Student: What is the target here, and which part of it does the antibody meet? These are the sequences I have.
Target: MPKMKSAKKSLRKSYEQRDRNKHITSTMRSAIKQVREAADATGGQEALARAISVIDVSQKKGVIHKNTASRYKSRLTHFVRGLG
Starting Fv, heavy chain (HC) then light chain (LC): VH: QVQLQQSDAELVKPGASVKISCKASGYDFTDYARHWVKQKPEQGLEWIGYIKPSSGTTKYNEKFKGKATLTADKSSSTAYMQLNSLTSEDSAVYFCKMRAPDYWGQGTTLTVSS VL: DIVMTQSQKFMSTSLGNRVSVTCKASQNIKYYVAWFQQKPGQSPKTLIYSADERYSGVPDRFTGSGSGTDFTLTINNVQSEDLAEYFCQQGYTYPSTFGGGTKLEIK

Predicted complex (target, then binder):
């Protein structure tokens, strides 16, 4: 009986974690897209700051690996520098 | 490979309108802002404005508010610029472009002739 | 609006020489300057971004320098295919603006 309740609890937590990860990933992808759509450096710097924050949260929550987070931030930073 | 293919040259009468297209291929159309640039012979380049295809958000150089209207069609990966109330001052080559990496369309020549 | 000034409208040089095209901004734009090459009948081609970063596929004889208000595109070992007009553009803030251009003639 305890093992069955533990298995049901683990399955429910797995579904909840998957749903949170989908939301985090969607938020991160939206933030990245807003950087890529930046039209000038001032707008790009604002979008970049928000995207870095969202990417850092995604890394802390384990949605993406630290190497992936670093690569995303590097690519977006380079993109914003190229707006001029 | 990213390509921006613009519509063909236009010859139009004063007072008419024209709609220039800019079709993207090789990239997700919604990832990057589309900019529009005007080039008159011997006068250089002017930035007209941009559209963010994912949201439809636009921003215009004040000189072109009321003259240019920017739209985008996600399903065809095409950005559009409509120019209204055409005069000889609107005769120019018009480019669409992306930034970082920079890709330019081939240009669309507009001739406004009475 | 930020005015980008290219004081030299026309320049002439010989093959193998070094030439510098200048661009001055009316206010501090940090490093948000791009340089373009345009040949007659063609679209502009990006050479330099971020004041000194060479765009992919651009020969290393093209270099950019400067920050703040004063920017330079330097072409070393000028080749015959460098016959073109060169423009600077600021991407710092709305509205984006271009320099008036510098036409390079090569003998």
């Amino acid at each position: 009986m305890p093992k069955m309740k533990s298995a049901k609890k683990s399955l429910r937590k797995s579904y909840e974690q998957r749903d949170r990860n989908k939301h985090i990933t969607s938020t991160m992808r939206s933030a990245i897209k807003q950087v890529r759509e930046a039209a000038d450096a001032t707008g790009g710097q604002e979008a970049l700051a928000r995207a870095i924050s969202v990417i850092d949260v995604s890394q802390k929550k384990g949605v993406i690996h630290k190497n992936t987070a670093s690569r995303y931030k590097s690519r977006l930073t380079h993109f914003v520098r190229g707006l001029g | 490979q990213v390509q921006l293919q613009q519509s063909d040259a236009e010859l139009v009468k004063p007072g008419a309108s024209v709609k220039i297209s800019c079709k993207a291929s090789g990239y997700d159309f919604t990832d990057y802002a589309r900019h529009w640039v005007k080039q008159k012979p011997e006068q250089g380049l002017e930035w007209i404005g941009y559209i963010k295809p994912s949201s439809g958000t636009t921003k215009y150089n004040e000189k072109f508010k009321g003259k240019a209207t920017l739209t985008a069609d996600k399903s065809s990966s095409t950005a559009y610029m409509q120019l209204n109330s055409l005069t000889s001052e609107d005769s120019a080559v018009y480019f669409c472009k992306m930034r970082a990496p920079d890709y330019w369309g081939q240009g669309t020549t507009l001739t406004v002739s009475s | 609006d930020i005015v980008m000034t290219q004081s030299q409208k026309f320049m002439s040089t010989s093959l193998g020489n070094r030439v510098s095209v200048t661009c001055k901004a009316s206010q501090n734009i940090k490093y948000y300057v791009a340089w373009f090459q345009q040949k007659p009948g063609q679209s502009p081609k990006t050479l330099i971004y971020s004041a000194d970063e060479r765009y992919s596929g651009v020969p290393d004889r093209f270099t950019g320098s400067g920050s703040g208000t004063d920017f330079t595109l330097t072409i070393n070992n000028v080749q015959s295919e460098d016959l073109a007009e060169y423009f600077c553009q600021q991407g710092y803030t709305y509205p984006s603006t271009f320099g008036g251009g510098t036409k390079l003639e090569i003998k």

Tutor: It is the small ribosomal subunit protein bS20 from a Gemmatimonadota bacterium, possibly one domain of it. In bacteria, bS20 binds ribosomal RNA. The site joins two helical stretches, K33 to Q45 and H78 to G82, with the loop A38 to D40 and the chain's end, L83 and G84. It mixes charge (K33, R36, E37, D40, R81) with small or greasy spots (A39, A41, F79, L83). Residues are numbered sequentially along each chain. Nobody has measured binding here: the structures and the effects are all a model's predictions.

Student: The first round takes A33 in CDR-H1, which sits against the target's E37, and makes the mutation HC A33->P. What happens?

Tutor: Predicted binding hardly moves, so the starting design remains the running best. P33 still rests against target E37. Nearby, the backbone of HC T30 gains an H-bond to K33 while that of HC S54 loses one to E37. Proline is still small and nonpolar, which may be why little changes.

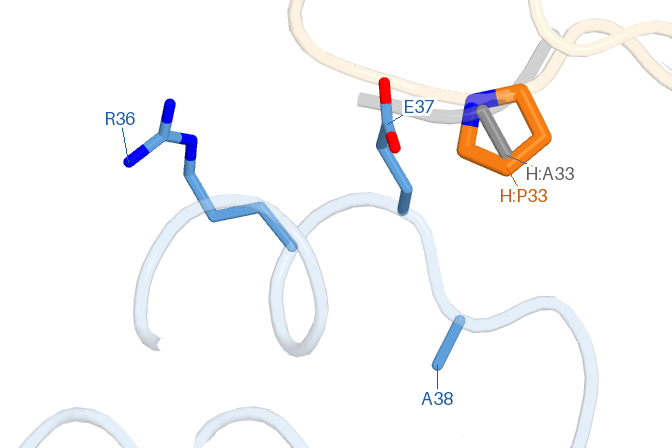
HC A33->P, with the old side chain in gray, the new one in orange and target residues R36, E37 and A38 in blue. Only one of the repeated predictions is pictured each time, with dashes for its possible hydrogen bonds; the text goes by what most predictions agree on, which may be fewer bonds.

Student: Next come two LC mutations together: Y31->D in CDR-L1, near the target's R81, and G91->S in CDR-L3, next to A41. How do they fare?

Tutor: The pair is predicted to bind about as well as before, and the running best stays. D31 makes only slight contact with target R81, as Y31 did. S91 loses the backbone pairing with A41, and LC Y92 and Y94 lose backbone H-bonds too. HC T30, D31 and A33 gain contacts with K33, E37 and A39, which may offset those losses.

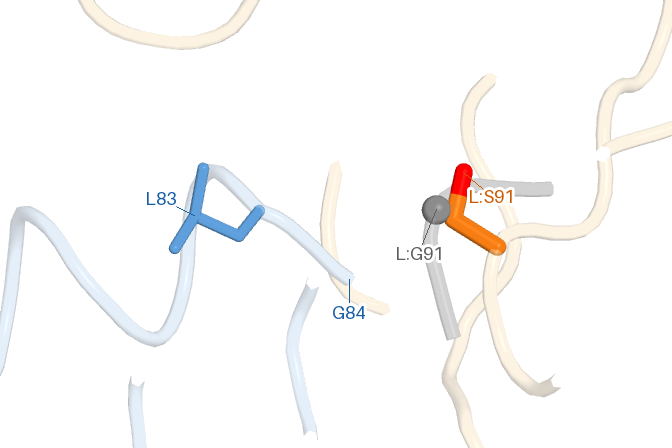
LC G91->S beside target residues L83 and G84.

Student: Now HC H35->Y in CDR-H1 and HC Y50->R in CDR-H2. Both residues lie against the target's A39. Does the site accept them?

Tutor: This double mutant is a much poorer predicted binder, so it is dropped. The model cannot settle on a reliable placement, which leaves no new contacts to read. One plausible reason is that arginine brings charge to a spot where Y50 met a small, nonpolar alanine. The round cannot say which mutation does the harm.

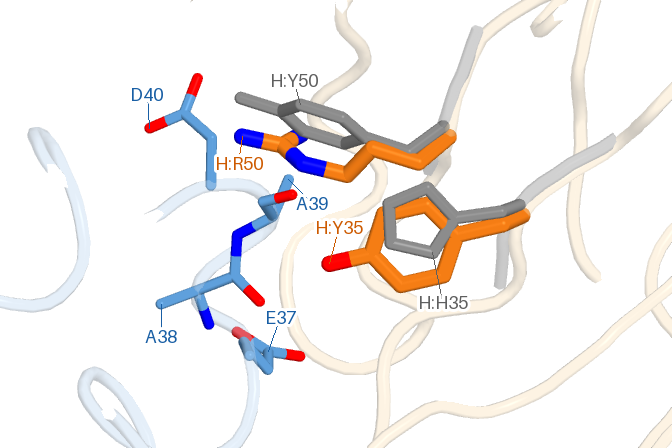
HC H35->Y and Y50->R, laid onto the earlier design's pose, with target residues E37, A38, A39 and D40.

Student: The next round pairs HC A100->S in CDR-H3, against the target's F79 and G82, with LC Y94->L in CDR-L3, whose backbone H-bonds to D40. What is the result?

Tutor: Together they are predicted to improve binding, and both are carried forward. S100 keeps the contacts with target F79 and G82, and its side chain adds an H-bond to F79's backbone. L94 keeps its backbone H-bond to D40 and now also lies against A39 and D40. A nonpolar leucine suits A39, though the two mutations' shares can't be separated.

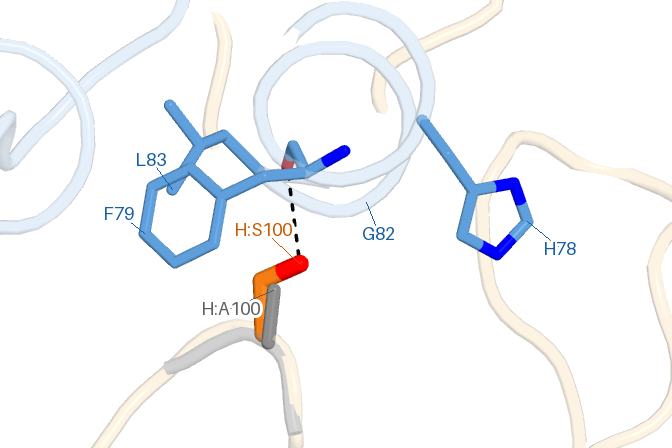
HC A100->S near target residues H78, F79, G82 and L83.

Student: On that background, LC Y49->W, a framework position touching the target's H78 and G82, comes with LC E53->Q in CDR-L2, which forms a salt bridge with R81. Better or poorer?

Tutor: Neither; the prediction is level and the running best holds. W49 gives up an H-bond to target H78 but spreads onto R81 as well as H78 and G82. Q53 is uncharged, so the salt bridge goes, while the side chain of LC S50 trades its H-bond to R81's backbone for one to R81's side chain. Gains and losses may roughly cancel.

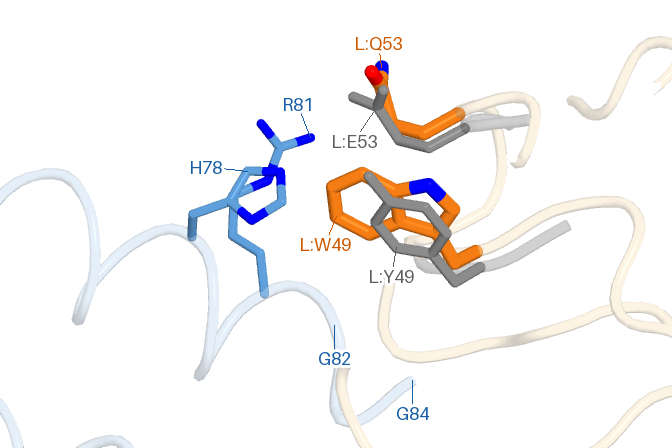
LC Y49->W and E53->Q around target residues H78, R81, G82 and G84.

Student: LC S96->L is next, alone, in CDR-L3. S96 has no steady contact with the target. Can it matter?

Tutor: It can: this is a better predicted binder and the new running best. L96 only brushes target A39 and D40, so the contacts explain the gain only in part. Added nonpolar surface near A39 is a reasonable guess.

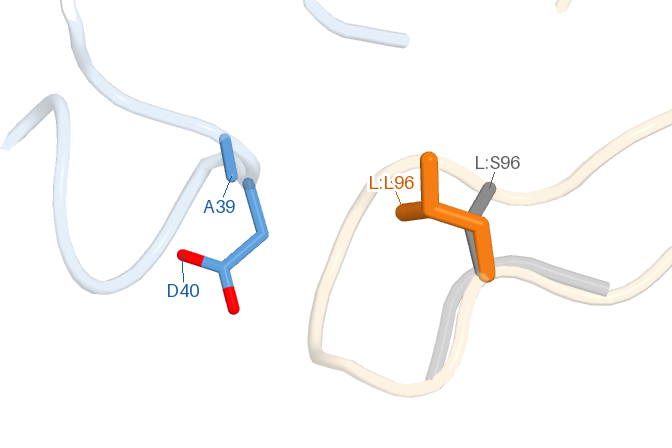
LC S96->L near target residues A39 and D40.

Student: HC R99->Y changes a CDR-H3 residue whose side chain H-bonds to the backbone of the target's A39 and L83. LC V33->Q in CDR-L1, close to G84, comes with it. What do they do?

Tutor: The pair is predicted to impair binding, so the running best stands. Y99 loses those H-bonds and grazes only target G82 and L83. Q33 gains a backbone pairing with G84, which evidently doesn't make up for it. The lost hold at 99 is the likelier cause, but the mutations were not separated.

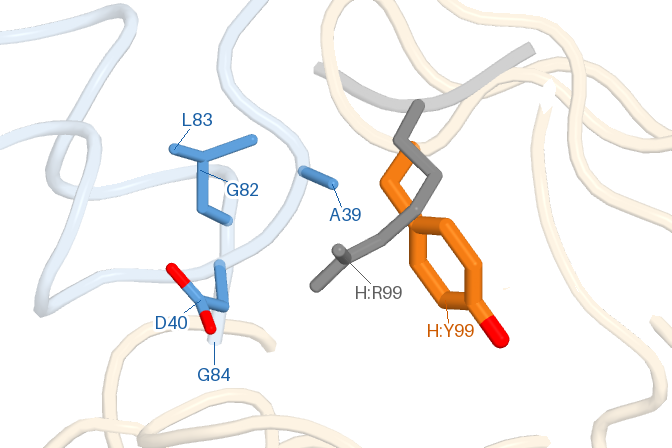
HC R99->Y with target residues A39, D40, G82, L83 and G84.

Student: Three at once now: HC D31->Y in CDR-H1, which has a salt bridge with the target's R36; LC Y49->F, near H78 and G82; and LC L94->F, near A39 and D40. Where does that lead?

Tutor: To a poorer predicted binder, and none is kept. Y31 still lies against target R36 but has no charge to pair with it. F49 loses the H-bond to H78 and reaches R81; F94 keeps its packing but not its backbone H-bond to D40. W49 lost the same H78 bond at no predicted cost, so the missing salt bridge is a stronger suspect, though unproven.

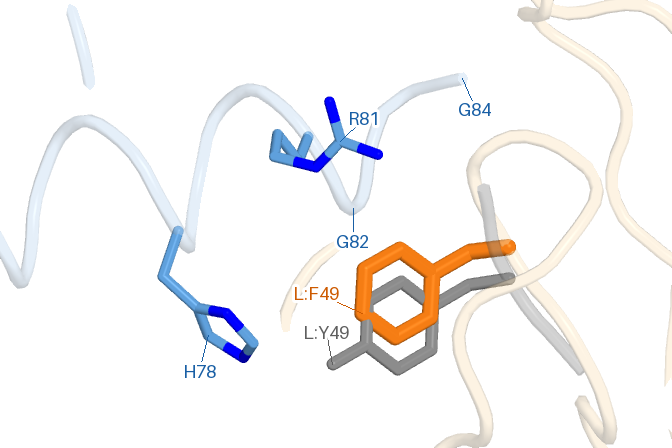
LC Y49->F near target residues H78, R81, G82 and G84.

Student: What about HC D102->S in CDR-H3, which has no steady target contact, together with LC V33->L, beside the target's G84?

Tutor: Predicted binding is unchanged, and the running best stays put. S102 remains clear of the target, and L33 touches G84 as lightly as V33 did. One nonpolar side chain replaces another at 33, so a flat result is unsurprising.

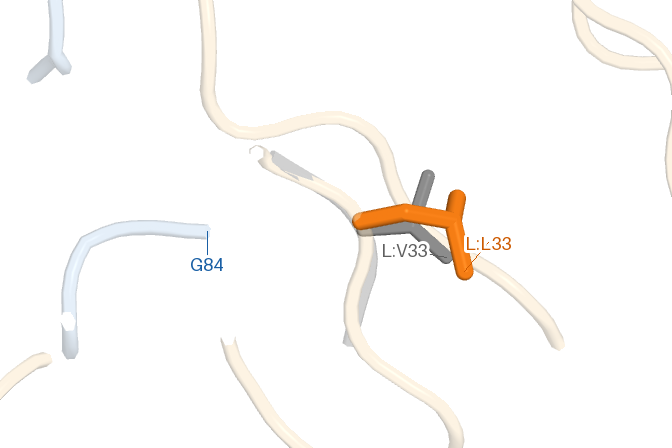
LC V33->L beside target residue G84.

Student: Then LC K30->E in CDR-L1 and LC D52->S in CDR-L2, neither with a steady target contact beforehand. Any effect?

Tutor: No real shift is predicted, and the running best remains. E30 does gain an H-bond to target Q45, and LC Y31 gains one to R81, while S52 still makes no contact. Polar contacts like these may add little if they merely replace contacts with water.

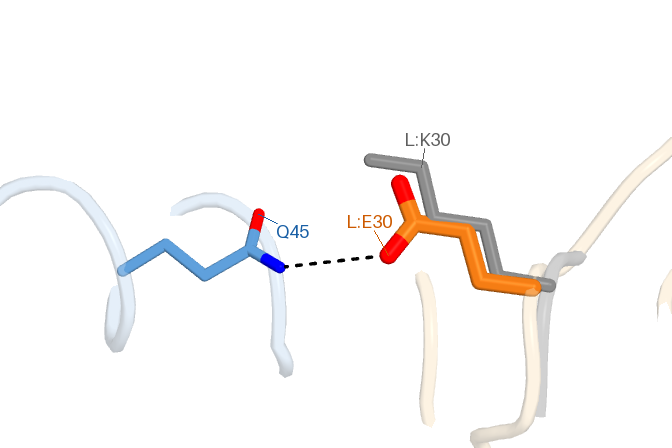
LC K30->E near target residue Q45.

Student: The next round returns to position 99 with HC R99->L, alongside HC D102->S and LC V33->L. Does leucine do any better than tyrosine there?

Tutor: Yes, this trio is predicted to improve binding and becomes the running best. L99 loses arginine's H-bonds to the backbone of target A39 and L83 but stays against L83, where HC S100 joins it. HC H35 gains an H-bond to A39's backbone. The other two mutations changed nothing on this same background, so R99->L probably makes the difference, perhaps because leucine matches a greasy L83.

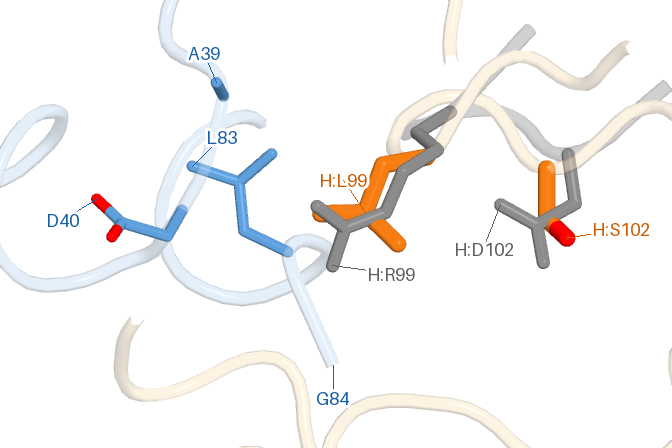
HC R99->L and D102->S with target residues A39, D40, L83 and G84.

Student: HC S54->Y comes alone, in CDR-H2, where the S54 side chain H-bonds to the target's E37. Is that bond essential?

Tutor: Apparently not: predicted binding is about equal, and the running best is kept. Y54 drops the H-bond but lies against target K33 and E37. The broader aromatic contact may compensate.

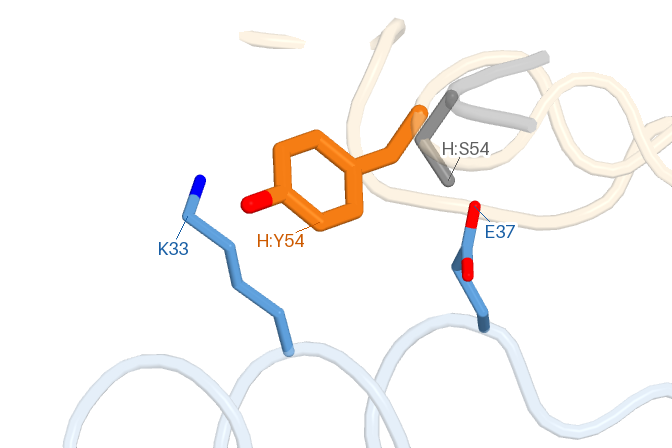
HC S54->Y near target residues K33 and E37.

Student: Now HC R34->L in CDR-H1, LC K30->E in CDR-L1 and LC Y55->F in CDR-L2, three residues without steady target contact. What comes of them?

Tutor: The combination is a better predicted binder, and all three are carried forward. E30 again H-bonds to target Q45, and LC Y32 now lies against Q45 and L83. L34 and F55 still don't touch the target. K30->E made no difference in its earlier pairing, so it may not be the source, and the contacts don't settle what is.

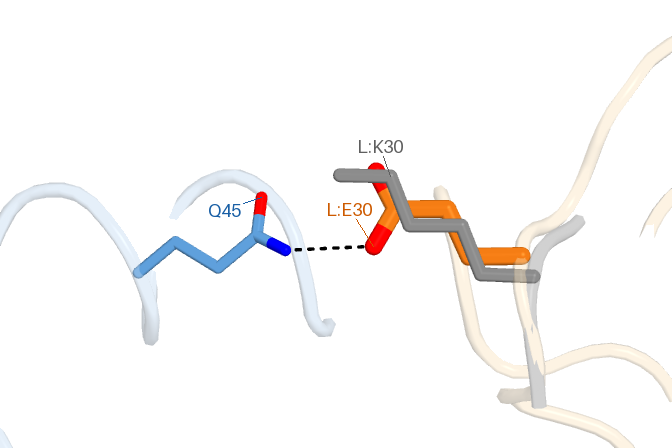
LC K30->E near target residue Q45.

Student: Here HC S100->A undoes an earlier mutation, and LC L94->T changes the residue beside the target's D40. Does anything give?

Tutor: The prediction barely stirs, so the running best stays. A100 loses the H-bond to the backbone of target F79 and its contact with G82, but keeps F79 and L83. T94 keeps its backbone H-bond to D40 and adds one from its side chain. That new polar contact may balance the lost one.

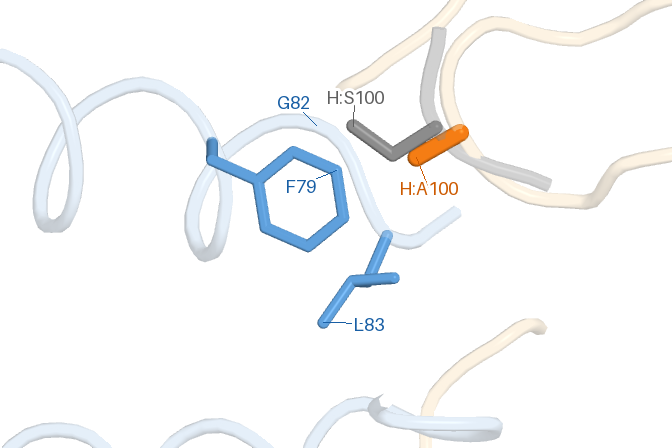
HC S100->A near target residues F79, G82 and L83.

Student: HC A33->P returns, now with LC E30->Q, at the residue H-bonded to the target's Q45. Does the newer background change the answer?

Tutor: It doesn't; predicted binding is again much the same, and neither is adopted. P33 touches target E37 as well as A39, and Q30 keeps the H-bond to Q45, being polar like glutamate. HC T30 and H35 lose H-bonds to K33 and to A39's backbone, without visible cost.

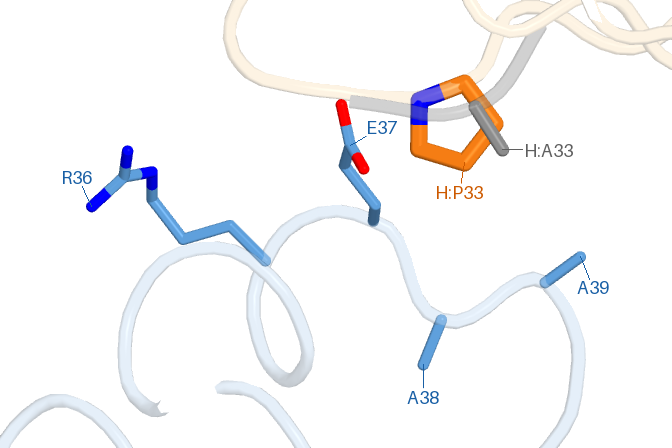
HC A33->P near target residues R36, E37, A38 and A39.

Student: Three more together: HC T57->K in CDR-H2, away from the target; LC E30->Q, at Q45; and LC Y31->K, which lies against the target's R81. How does that turn out?

Tutor: As a draw, with the running best unchanged. K57 makes no contact, and Q30 holds its H-bond to target Q45. K31 leaves R81, as expected of two like charges, and LC Y32 loses L83. The prediction seems not to depend heavily on those contacts.

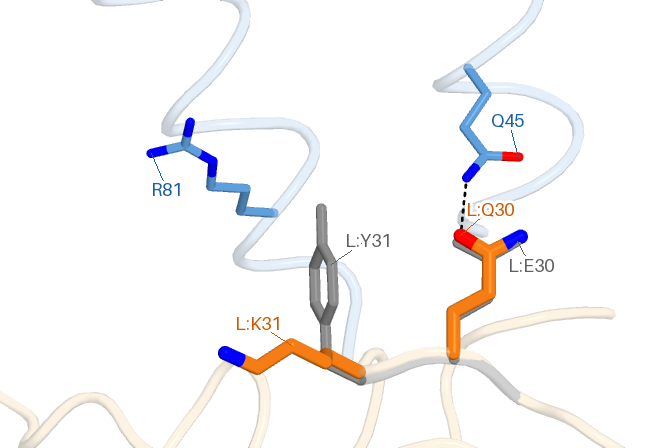
LC E30->Q and Y31->K near target residues Q45 and R81.

Student: And HC L99->P, against the target's L83, with LC Y49->E, against G82, and LC Y92->A, against T42?

Tutor: This trio is predicted to impair binding, and the running best survives. P99 shifts from target L83 to A39, E49 only skims G82 and G84, and A92 keeps its backbone H-bonds but loses the tyrosine's packing on T42. Less nonpolar and aromatic contact is a fair explanation, but no single mutation can be blamed.

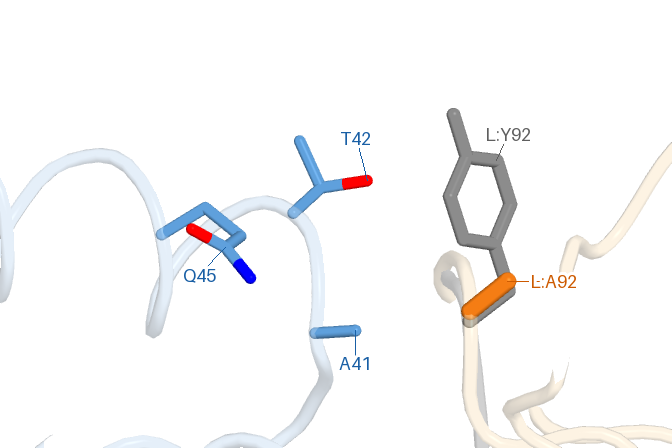
LC Y92->A near target residues A41, T42 and Q45.

Student: So which design comes out on top?

Tutor: The one carrying HC R34->L, R99->L, A100->S and D102->S with LC K30->E, V33->L, Y55->F, Y94->L and S96->L. It is a much better predicted binder than the start.
Final Fv, HC then LC: VH: QVQLQQSDAELVKPGASVKISCKASGYDFTDYALHWVKQKPEQGLEWIGYIKPSSGTTKYNEKFKGKATLTADKSSSTAYMQLNSLTSEDSAVYFCKMLSPSYWGQGTTLTVSS VL: DIVMTQSQKFMSTSLGNRVSVTCKASQNIEYYLAWFQQKPGQSPKTLIYSADERFSGVPDRFTGSGSGTDFTLTINNVQSEDLAEYFCQQGYTLPLTFGGGTKLEIK

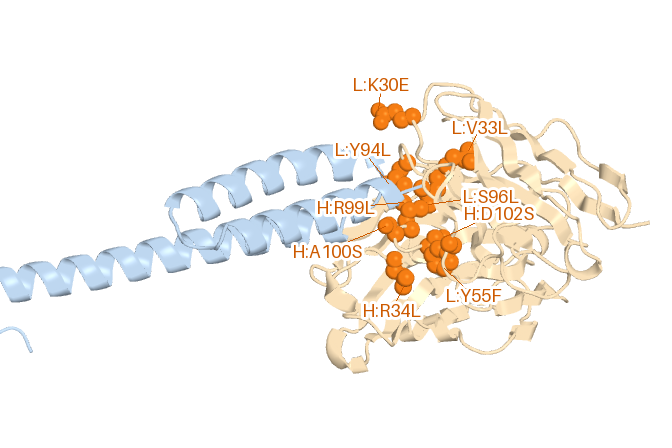
The whole final complex, target in pale blue and antibody in pale orange, with side chains that differ from the start as orange spheres.

Student: What, then, does this target want from a binder?

Tutor: The predictions favor nonpolar contact around the target's A39 and L83. HC 99 does best as leucine; arginine ranks lower, and tyrosine and proline appear only in poorer combinations. Leucine at LC 96 helps by itself. LC 94 accepts leucine or threonine, while phenylalanine came in a poorer trio. HC 100 should stay small, serine or alanine.

Keep HC H35 and Y50 against A39, since changing both is predicted to be very costly. Keep an acid at HC 31 facing R36, and an aromatic residue at LC 49 and LC 92, although the evidence for these three comes from mixed rounds. The backbone H-bonds of LC S50, G91 and Y92 also line the interface, but the G91->S round shows some can go without predicted loss.

Other places are forgiving: HC 33 takes alanine or proline, HC 54 serine or tyrosine, and LC 30 glutamate or glutamine for Q45. Avoid putting charge against A39 or trading away the leucine at L83, and don't count on an extra H-bond to improve the prediction by itself.